Scientist: The target is Killer protein from Enterobacteriaceae: MIMNFRHKGLRDLFLLGKTSGVIPTQVKRLRHRLAVIDAACCLADIDMPGYRLHPLSGDRDGIWAISVSGNWRITFEFVNGDAYILDYEDYH

The starting design is a 65-residue minibinder: SKEERVARAASRFLIRVERFSLAYNRYKDNKKKFSKGEKSDATENIGYKAGAVVKAYDALMEALQ

Co-folded model of the target and the binder:
């Protein structure tokens, strides 16, 4: 279950359905990816085709990422079936 | 313990219900102002929240067994 967010636009999209804080062309992808993370009981449940689920490393150890579009990704911590500190970032 | 599993499942169920209620009330309060695309997005979001409530209810019932 998604427990909390770092990114306000993602939080508003997930909780309220407000699209103003995210890129309009990504709304359907974001909503579907958030639904998958929210329904997940384990990390394997998030390992969907095209998501490229992978851990981050170094000083971002313990953080997971899935791709949305281009360089855009959702990052989160995942502990005991729950997702924390969801963020939305453009990585290079 | 069973008590801990029931408490966890009940807490998760209540969170799911709260999120569904928020999504539904936003749609209800704003639907006349929404475009076709905004209505479609809002109803899809309600659908995801409703599915989550049903799954959480089933998990709570299983824990109570």

Where do they meet?

Colleague: Every structure and outcome here is computed, with nothing measured experimentally. On the binder's first helix, Arg8 and Arg12 form salt bridges with target Asp82, while Arg16 and Arg19 pair with target Asp38. Binder Ile15 rests against target Met1, and binder Leu22 and Arg26 meet target Leu16. The second helix lies along target Phe14, Gly17, Arg31 and Ala35. Each candidate edits the binder and is compared with the reference, the best design so far.

Scientist: Should arginine 16 to glutamate be avoided?

Colleague: Not here; it boosts predicted binding. The contacts don't explain why. Binder Arg16 touches target Met1 and holds target Asp38 through a salt bridge and a backbone hydrogen bond, whereas glutamate just puts a like charge near that aspartate. Elsewhere, binder Asn45 and Lys49 gain contact with target Leu16 and Leu15 respectively, while binder Asp41 and Tyr48 lose contacts. This candidate becomes the reference.

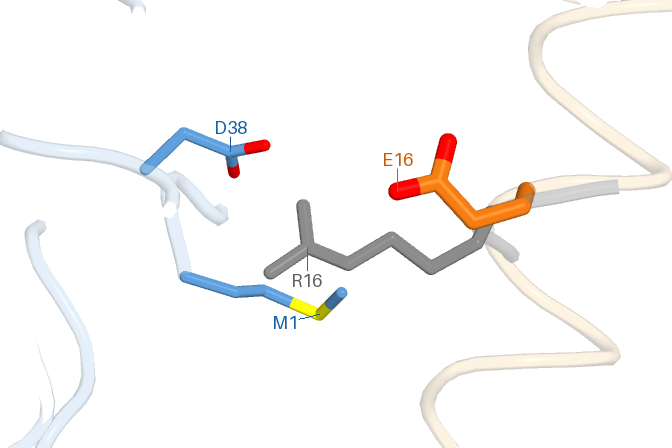
Arginine 16 to glutamate beside target Met1 and Asp38, with the old side chain gray, the new one orange and target residues blue. These views use one predicted model apiece and draw its polar contacts as dashes; the discussion ignores those that don't recur across predictions.

Scientist: True or false: arginine 26 to tyrosine would cost the binder some of its binding.

Colleague: False; the predicted gain is large. On the first helix, binder Arg26 lies against target Leu16, with its positive charge close to target Lys18. Tyrosine nestles against both. It probably helps by removing the repulsion and offering a broad ring to the leucine and the lysine's hydrocarbon stem. Although binder Arg8 loses its salt bridge to target Asp82, the reference now carries both Glu16 and Tyr26.

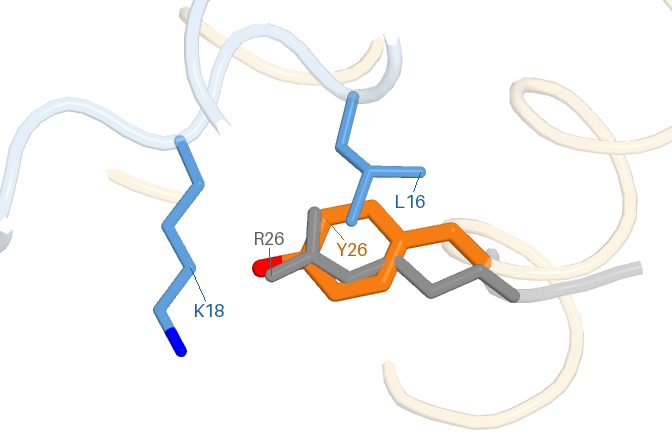
Arginine 26 to tyrosine beside target Leu16 and Lys18.

Scientist: Verdict on lysine 49 to glutamine?

Colleague: Neutral for predicted binding. From the second helix, either side chain hydrogen bonds to the backbone of target Phe14, which suggests that this link needs no charge. Contact with target Leu15 goes, binder Arg12 switches from target Asp38 to Asp82, and binder Arg8 regains target Asn80 and Asp82. The reference keeps its lysine.

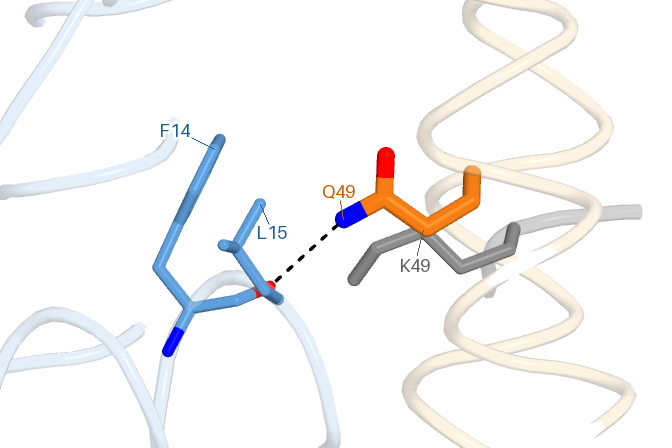
Lysine 49 to glutamine beside target Phe14 and Leu15.

Scientist: What does glutamate 4 to glutamine do to the strength of the complex?

Colleague: Nothing notable, as modelled. The position is near the start of the first helix, where neither the acid nor the amide keeps in contact with the target. The edit is set aside.

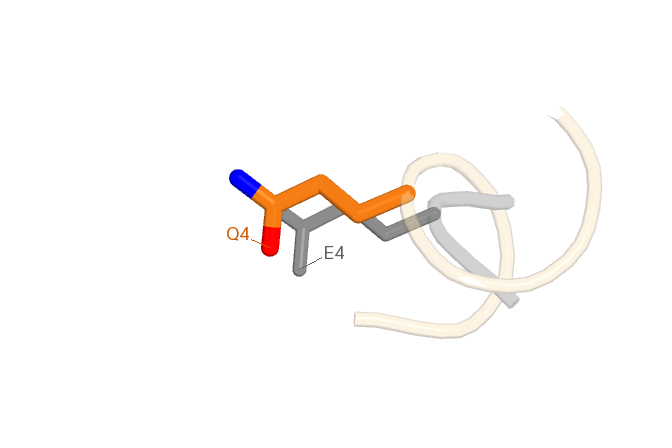
Glutamate 4 to glutamine, with no target residue close enough to draw.

Scientist: How would you categorise aspartate 58 to asparagine: affinity-enhancing, affinity-reducing or affinity-neutral?

Colleague: Affinity-neutral in the prediction. Neither residue, late in the second helix, has a lasting target contact. Binder Arg8 recovers its salt bridge to target Asp82 without evident benefit, and the reference stays.

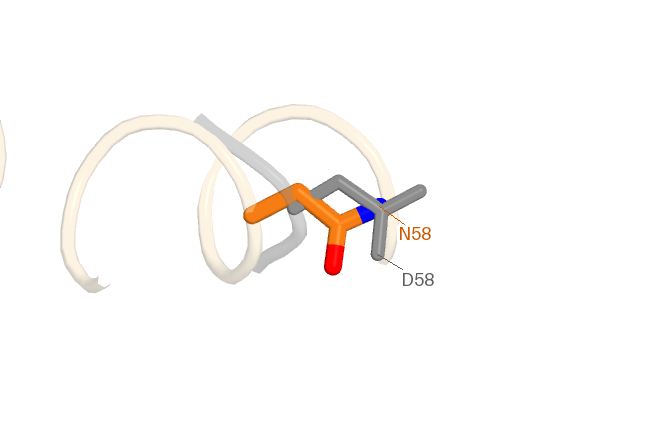
Aspartate 58 to asparagine, with no target residue near enough to show.

Scientist: Does lysine 49 to valine reduce the binder's affinity?

Colleague: Yes, it reduces the expected affinity. Valine's short, nonpolar side chain loses both the hydrogen bond to the backbone of target Phe14 and the contact with target Leu15. Among other shifts, binder Arg19 loses its bond to the backbone of target Ile2. Since glutamine keeps the bond to target Phe14 and is tolerated, a donor with enough reach seems to matter here. Valine is not kept.

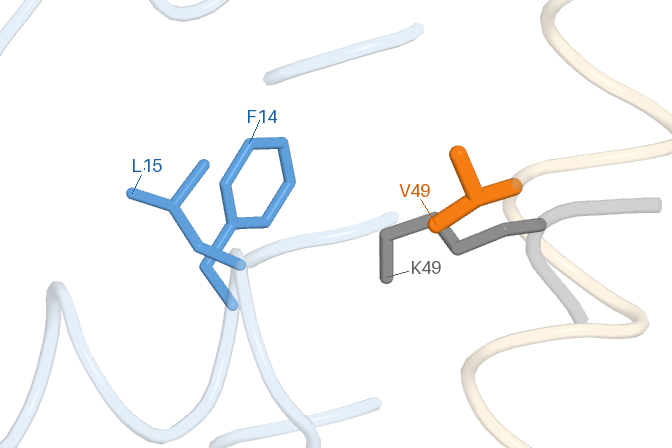
Lysine 49 to valine beside target Phe14 and Leu15.

Scientist: Should asparagine 45 to tryptophan be avoided?

Colleague: Yes, predicted binding drops sharply. Binder Asn45, on the second helix, hydrogen bonds to the backbone of target Leu15 and Leu16 and fits against target Leu16 and Gly17. Tryptophan bonds to the backbone of target Phe14 instead, touching it along with target Gly17 and Arg31, and binder Glu44 loses its salt bridge to that arginine. The bulky ring apparently cannot replace a small amide matched to the loop's backbone. The reference stands.

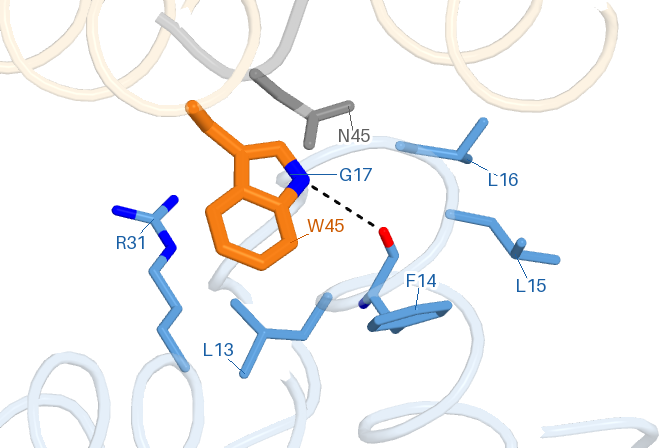
Asparagine 45 to tryptophan among target Leu13, Phe14, Leu15, Leu16, Gly17 and Arg31.

Scientist: True or false: combining tyrosine 26 to aspartate, alanine 42 to valine and asparagine 45 to valine would cost some binding.

Colleague: True, the predicted loss is large, and the candidate is dropped. It has no reliable placement on the target, so its contacts are unknown. The edits remove the ring that meets target Leu16 and Lys18, enlarge an alanine that only grazes that leucine, and take away the amide that bonds to the loop. Any of these could contribute.

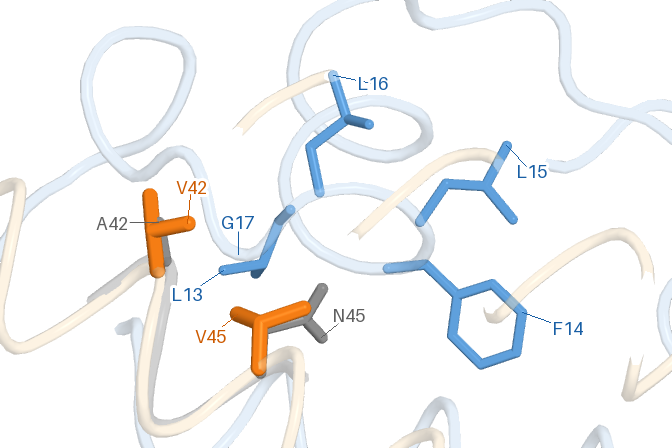
Asparagine 45 to valine and alanine 42 to valine, laid onto the reference's pose beside target Leu13, Phe14, Leu15, Leu16 and Gly17.

Scientist: Verdict on asparagine 45 to glutamate?

Colleague: Highly detrimental to predicted binding, so asparagine stays. How this candidate would sit is also uncertain. Asparagine can donate hydrogen bonds to backbone carbonyls and a charged glutamate cannot, so losing the links to target Leu15 and Leu16 is a plausible cause.

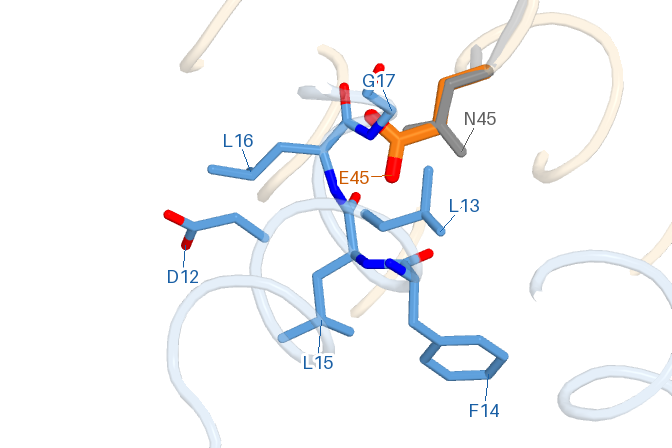
Asparagine 45 to glutamate, laid onto the reference's pose beside target Asp12, Leu13, Phe14, Leu15, Leu16 and Gly17.

Scientist: What do alanine 7 to arginine, arginine 19 to tyrosine and tyrosine 27 to phenylalanine together do to the strength of the complex?

Colleague: They are predicted to weaken it greatly. Of these first-helix positions, only 19 consistently touches the target. Tyrosine there preserves the bond to the backbone of target Ile2 and the contacts with target Phe14 and Leu15, but loses the salt bridge to target Asp38. Binder Arg12 also leaves that aspartate for target Asp82. Stranding an acid near binder Glu16 may be costly, though no edit is isolated. None is kept.

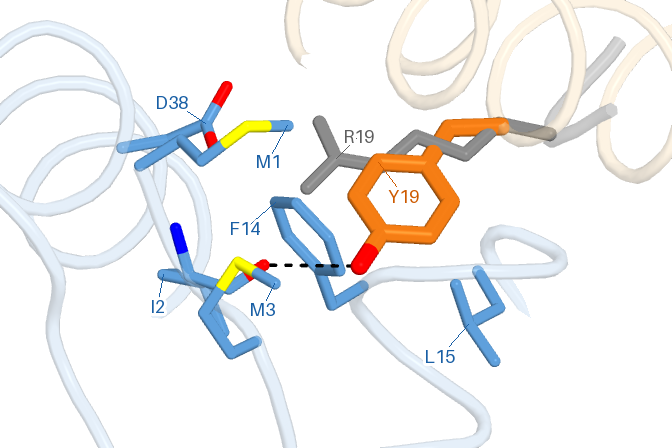
Arginine 19 to tyrosine among target Met1, Ile2, Met3, Phe14, Leu15 and Asp38.

Scientist: Is glycine 51 to alanine affinity-enhancing, affinity-reducing or affinity-neutral?

Colleague: Affinity-neutral, as computed. Alanine generally suits a helix better than glycine, but neither engages the target from this spot on the second helix. The reference is unchanged.

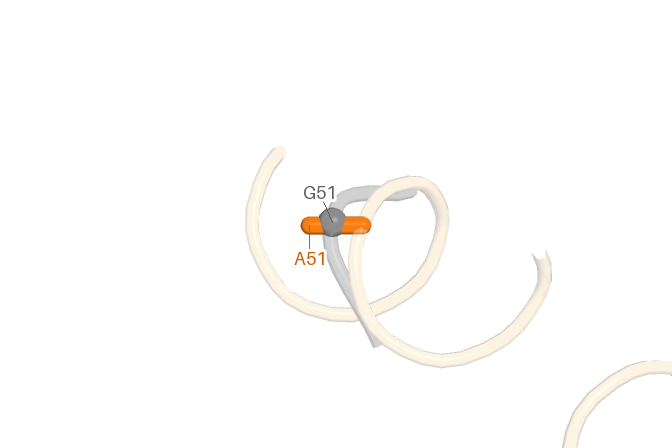
Glycine 51 to alanine, with no target residue within drawing distance.

Scientist: Do arginine 12 to lysine, tyrosine 26 to methionine and aspartate 41 to asparagine together reduce affinity?

Colleague: Yes, modelled affinity falls steeply. Binder Lys12 still touches target Met1 but lacks arginine's salt bridge and backbone hydrogen bond to target Asp38. Binder Met26 still meets target Leu16 and Lys18, and position 41 only brushes target Gly17, Thr19 and Arg31 either way. Arginine's forked head or tyrosine's flat ring may be hard to replace, but their effects can't be separated. The reference holds.

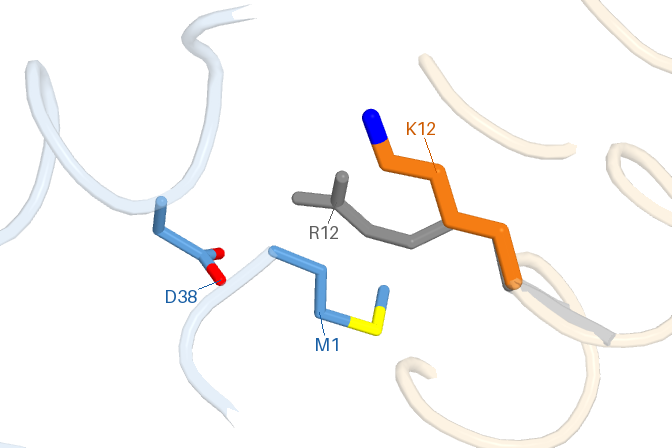
Arginine 12 to lysine beside target Met1 and Asp38.

Scientist: Should the combination of glutamate 16 to arginine, lysine 49 to glutamine and aspartate 58 to asparagine be avoided?

Colleague: No, it boosts predicted binding, and all three enter the reference. Restored binder Arg16 touches target Met1 and replaces the like-charge pairing at target Asp38 with a salt bridge, while binder Arg8 and Arg12 both pair with target Asp82. Binder Gln49 keeps the bond to the backbone of target Phe14, and binder Asn58 stays off the interface. Those two edits are neutral singly, which makes it tempting to credit arginine. Yet glutamate beats it in the starting design, so the preference probably depends on the surrounding sequence.

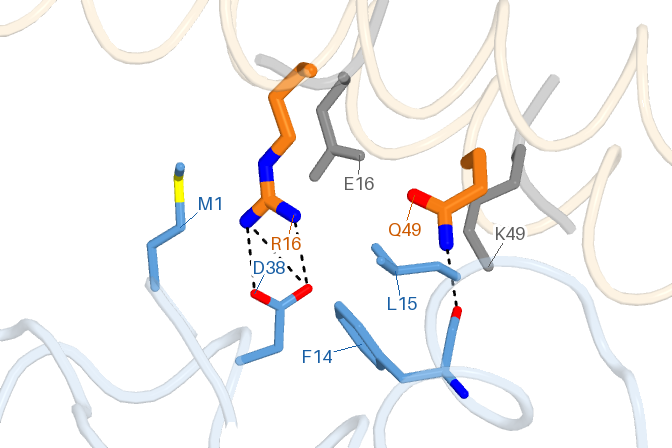
Glutamate 16 to arginine and lysine 49 to glutamine, with target Met1, Phe14, Leu15 and Asp38.

Scientist: True or false: aspartate 41 to leucine would cost some binding.

Colleague: False; binding is expected to be retained. Binder Asp41, on the second helix, touches target Thr19 and uses its own backbone to hydrogen bond to target Arg31. Leucine simply leans on that arginine instead. The trade looks about even, and the reference keeps aspartate.

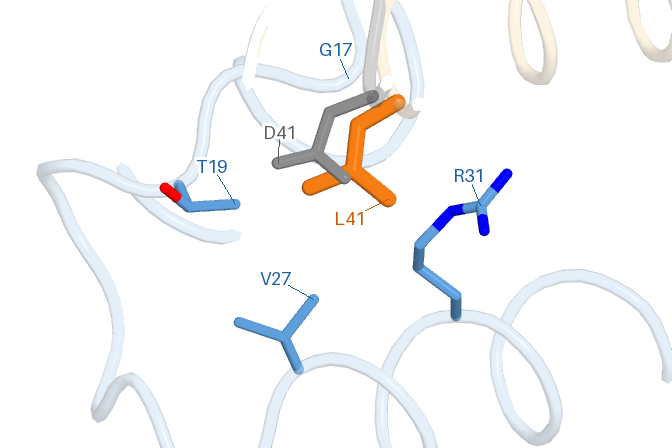
Aspartate 41 to leucine near target Gly17, Thr19, Val27 and Arg31.

Scientist: Verdict on arginine 8 to tyrosine, arginine 12 to methionine and alanine 23 to isoleucine together?

Colleague: Detrimental to predicted binding. Both salt bridges to target Asp82 vanish, although binder Tyr8 hydrogen bonds to it. Binder Met12 touches target Met1 and Met3. Binder Ile23 reaches target Leu15 and Leu16, but binder Leu22 loses those same contacts. The new nonpolar contacts seem not to repay what is lost, and these edits are left behind.

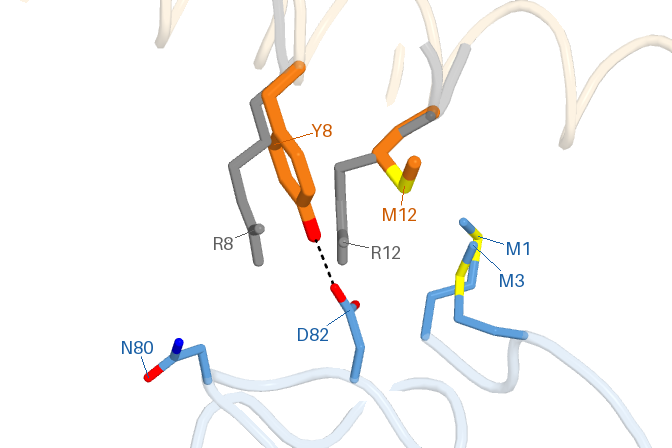
Arginine 12 to methionine and arginine 8 to tyrosine, with target Met1, Met3, Asn80 and Asp82.

Scientist: What do arginine 16 to histidine, asparagine 45 to phenylalanine and tyrosine 48 to leucine do to the strength of the complex?

Colleague: They weaken it in the prediction. Binder His16 keeps contact with target Met1 but has no salt bridge to target Asp38, which binder Arg19 picks up. Binder Phe45 covers target Leu15, Leu16 and Gly17 without asparagine's bond to the backbone. Binder Leu48 gives up tyrosine's contacts with target Phe14 and Ala35 and its hydrogen bond to target Asp38. Lost polar links may be responsible, though no single edit can be blamed. The reference remains.

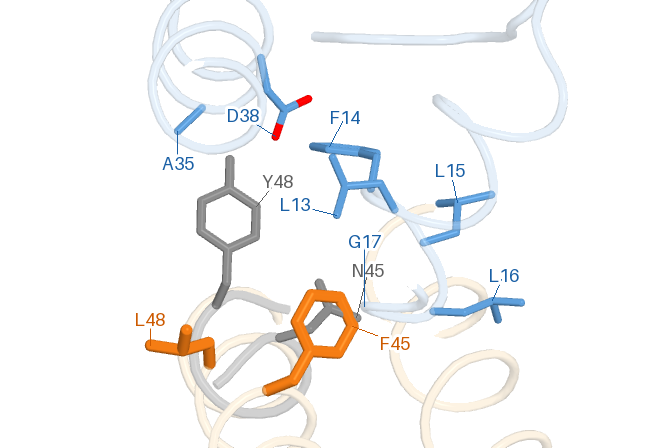
Asparagine 45 to phenylalanine and tyrosine 48 to leucine, with target Leu13, Phe14, Leu15, Leu16, Gly17, Ala35 and Asp38.

Scientist: Which design is best overall?

Colleague: The one carrying arginine 26 to tyrosine, lysine 49 to glutamine and aspartate 58 to asparagine: SKEERVARAASRFLIRVERFSLAYNYYKDNKKKFSKGEKSDATENIGYQAGAVVKAYNALMEALQ

Its position 16 is arginine again. The interface is modelled with confidence, and predicted binding is far better than at the start.

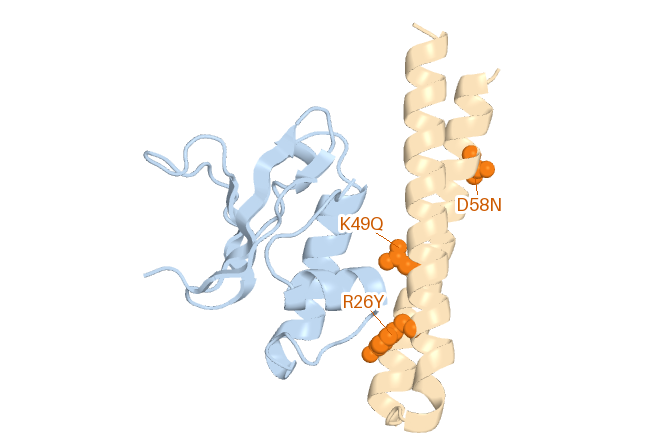
The whole final complex, with the target pale blue, the binder pale orange and side chains that differ from the start as orange spheres.

Scientist: So what does this target want from a binder?

Colleague: On the first helix, the predictions favor arginines at 8, 12 and 19, facing the target's N-terminus and its acidic Asp38 and Asp82, though that evidence comes from combined edits. Arginine at 16 suits the final sequence, but is not always preferred. The clearest gain is tyrosine at 26, an uncharged ring against target Leu16 and Lys18.

On the second helix, they favor side chains that hydrogen bond to the target's backbone: asparagine at 45, and glutamine or lysine at 49. Binder Tyr48 and Glu44 add contacts, as do Ile15 and Leu22 on the first helix, though none is tested alone. Positions 4, 41, 51 and 58 tolerate the single edits tried. The predictions argue against arginine at 26, tryptophan or glutamate at 45, valine at 49, and combinations that strip the target's two aspartates of their arginine partners.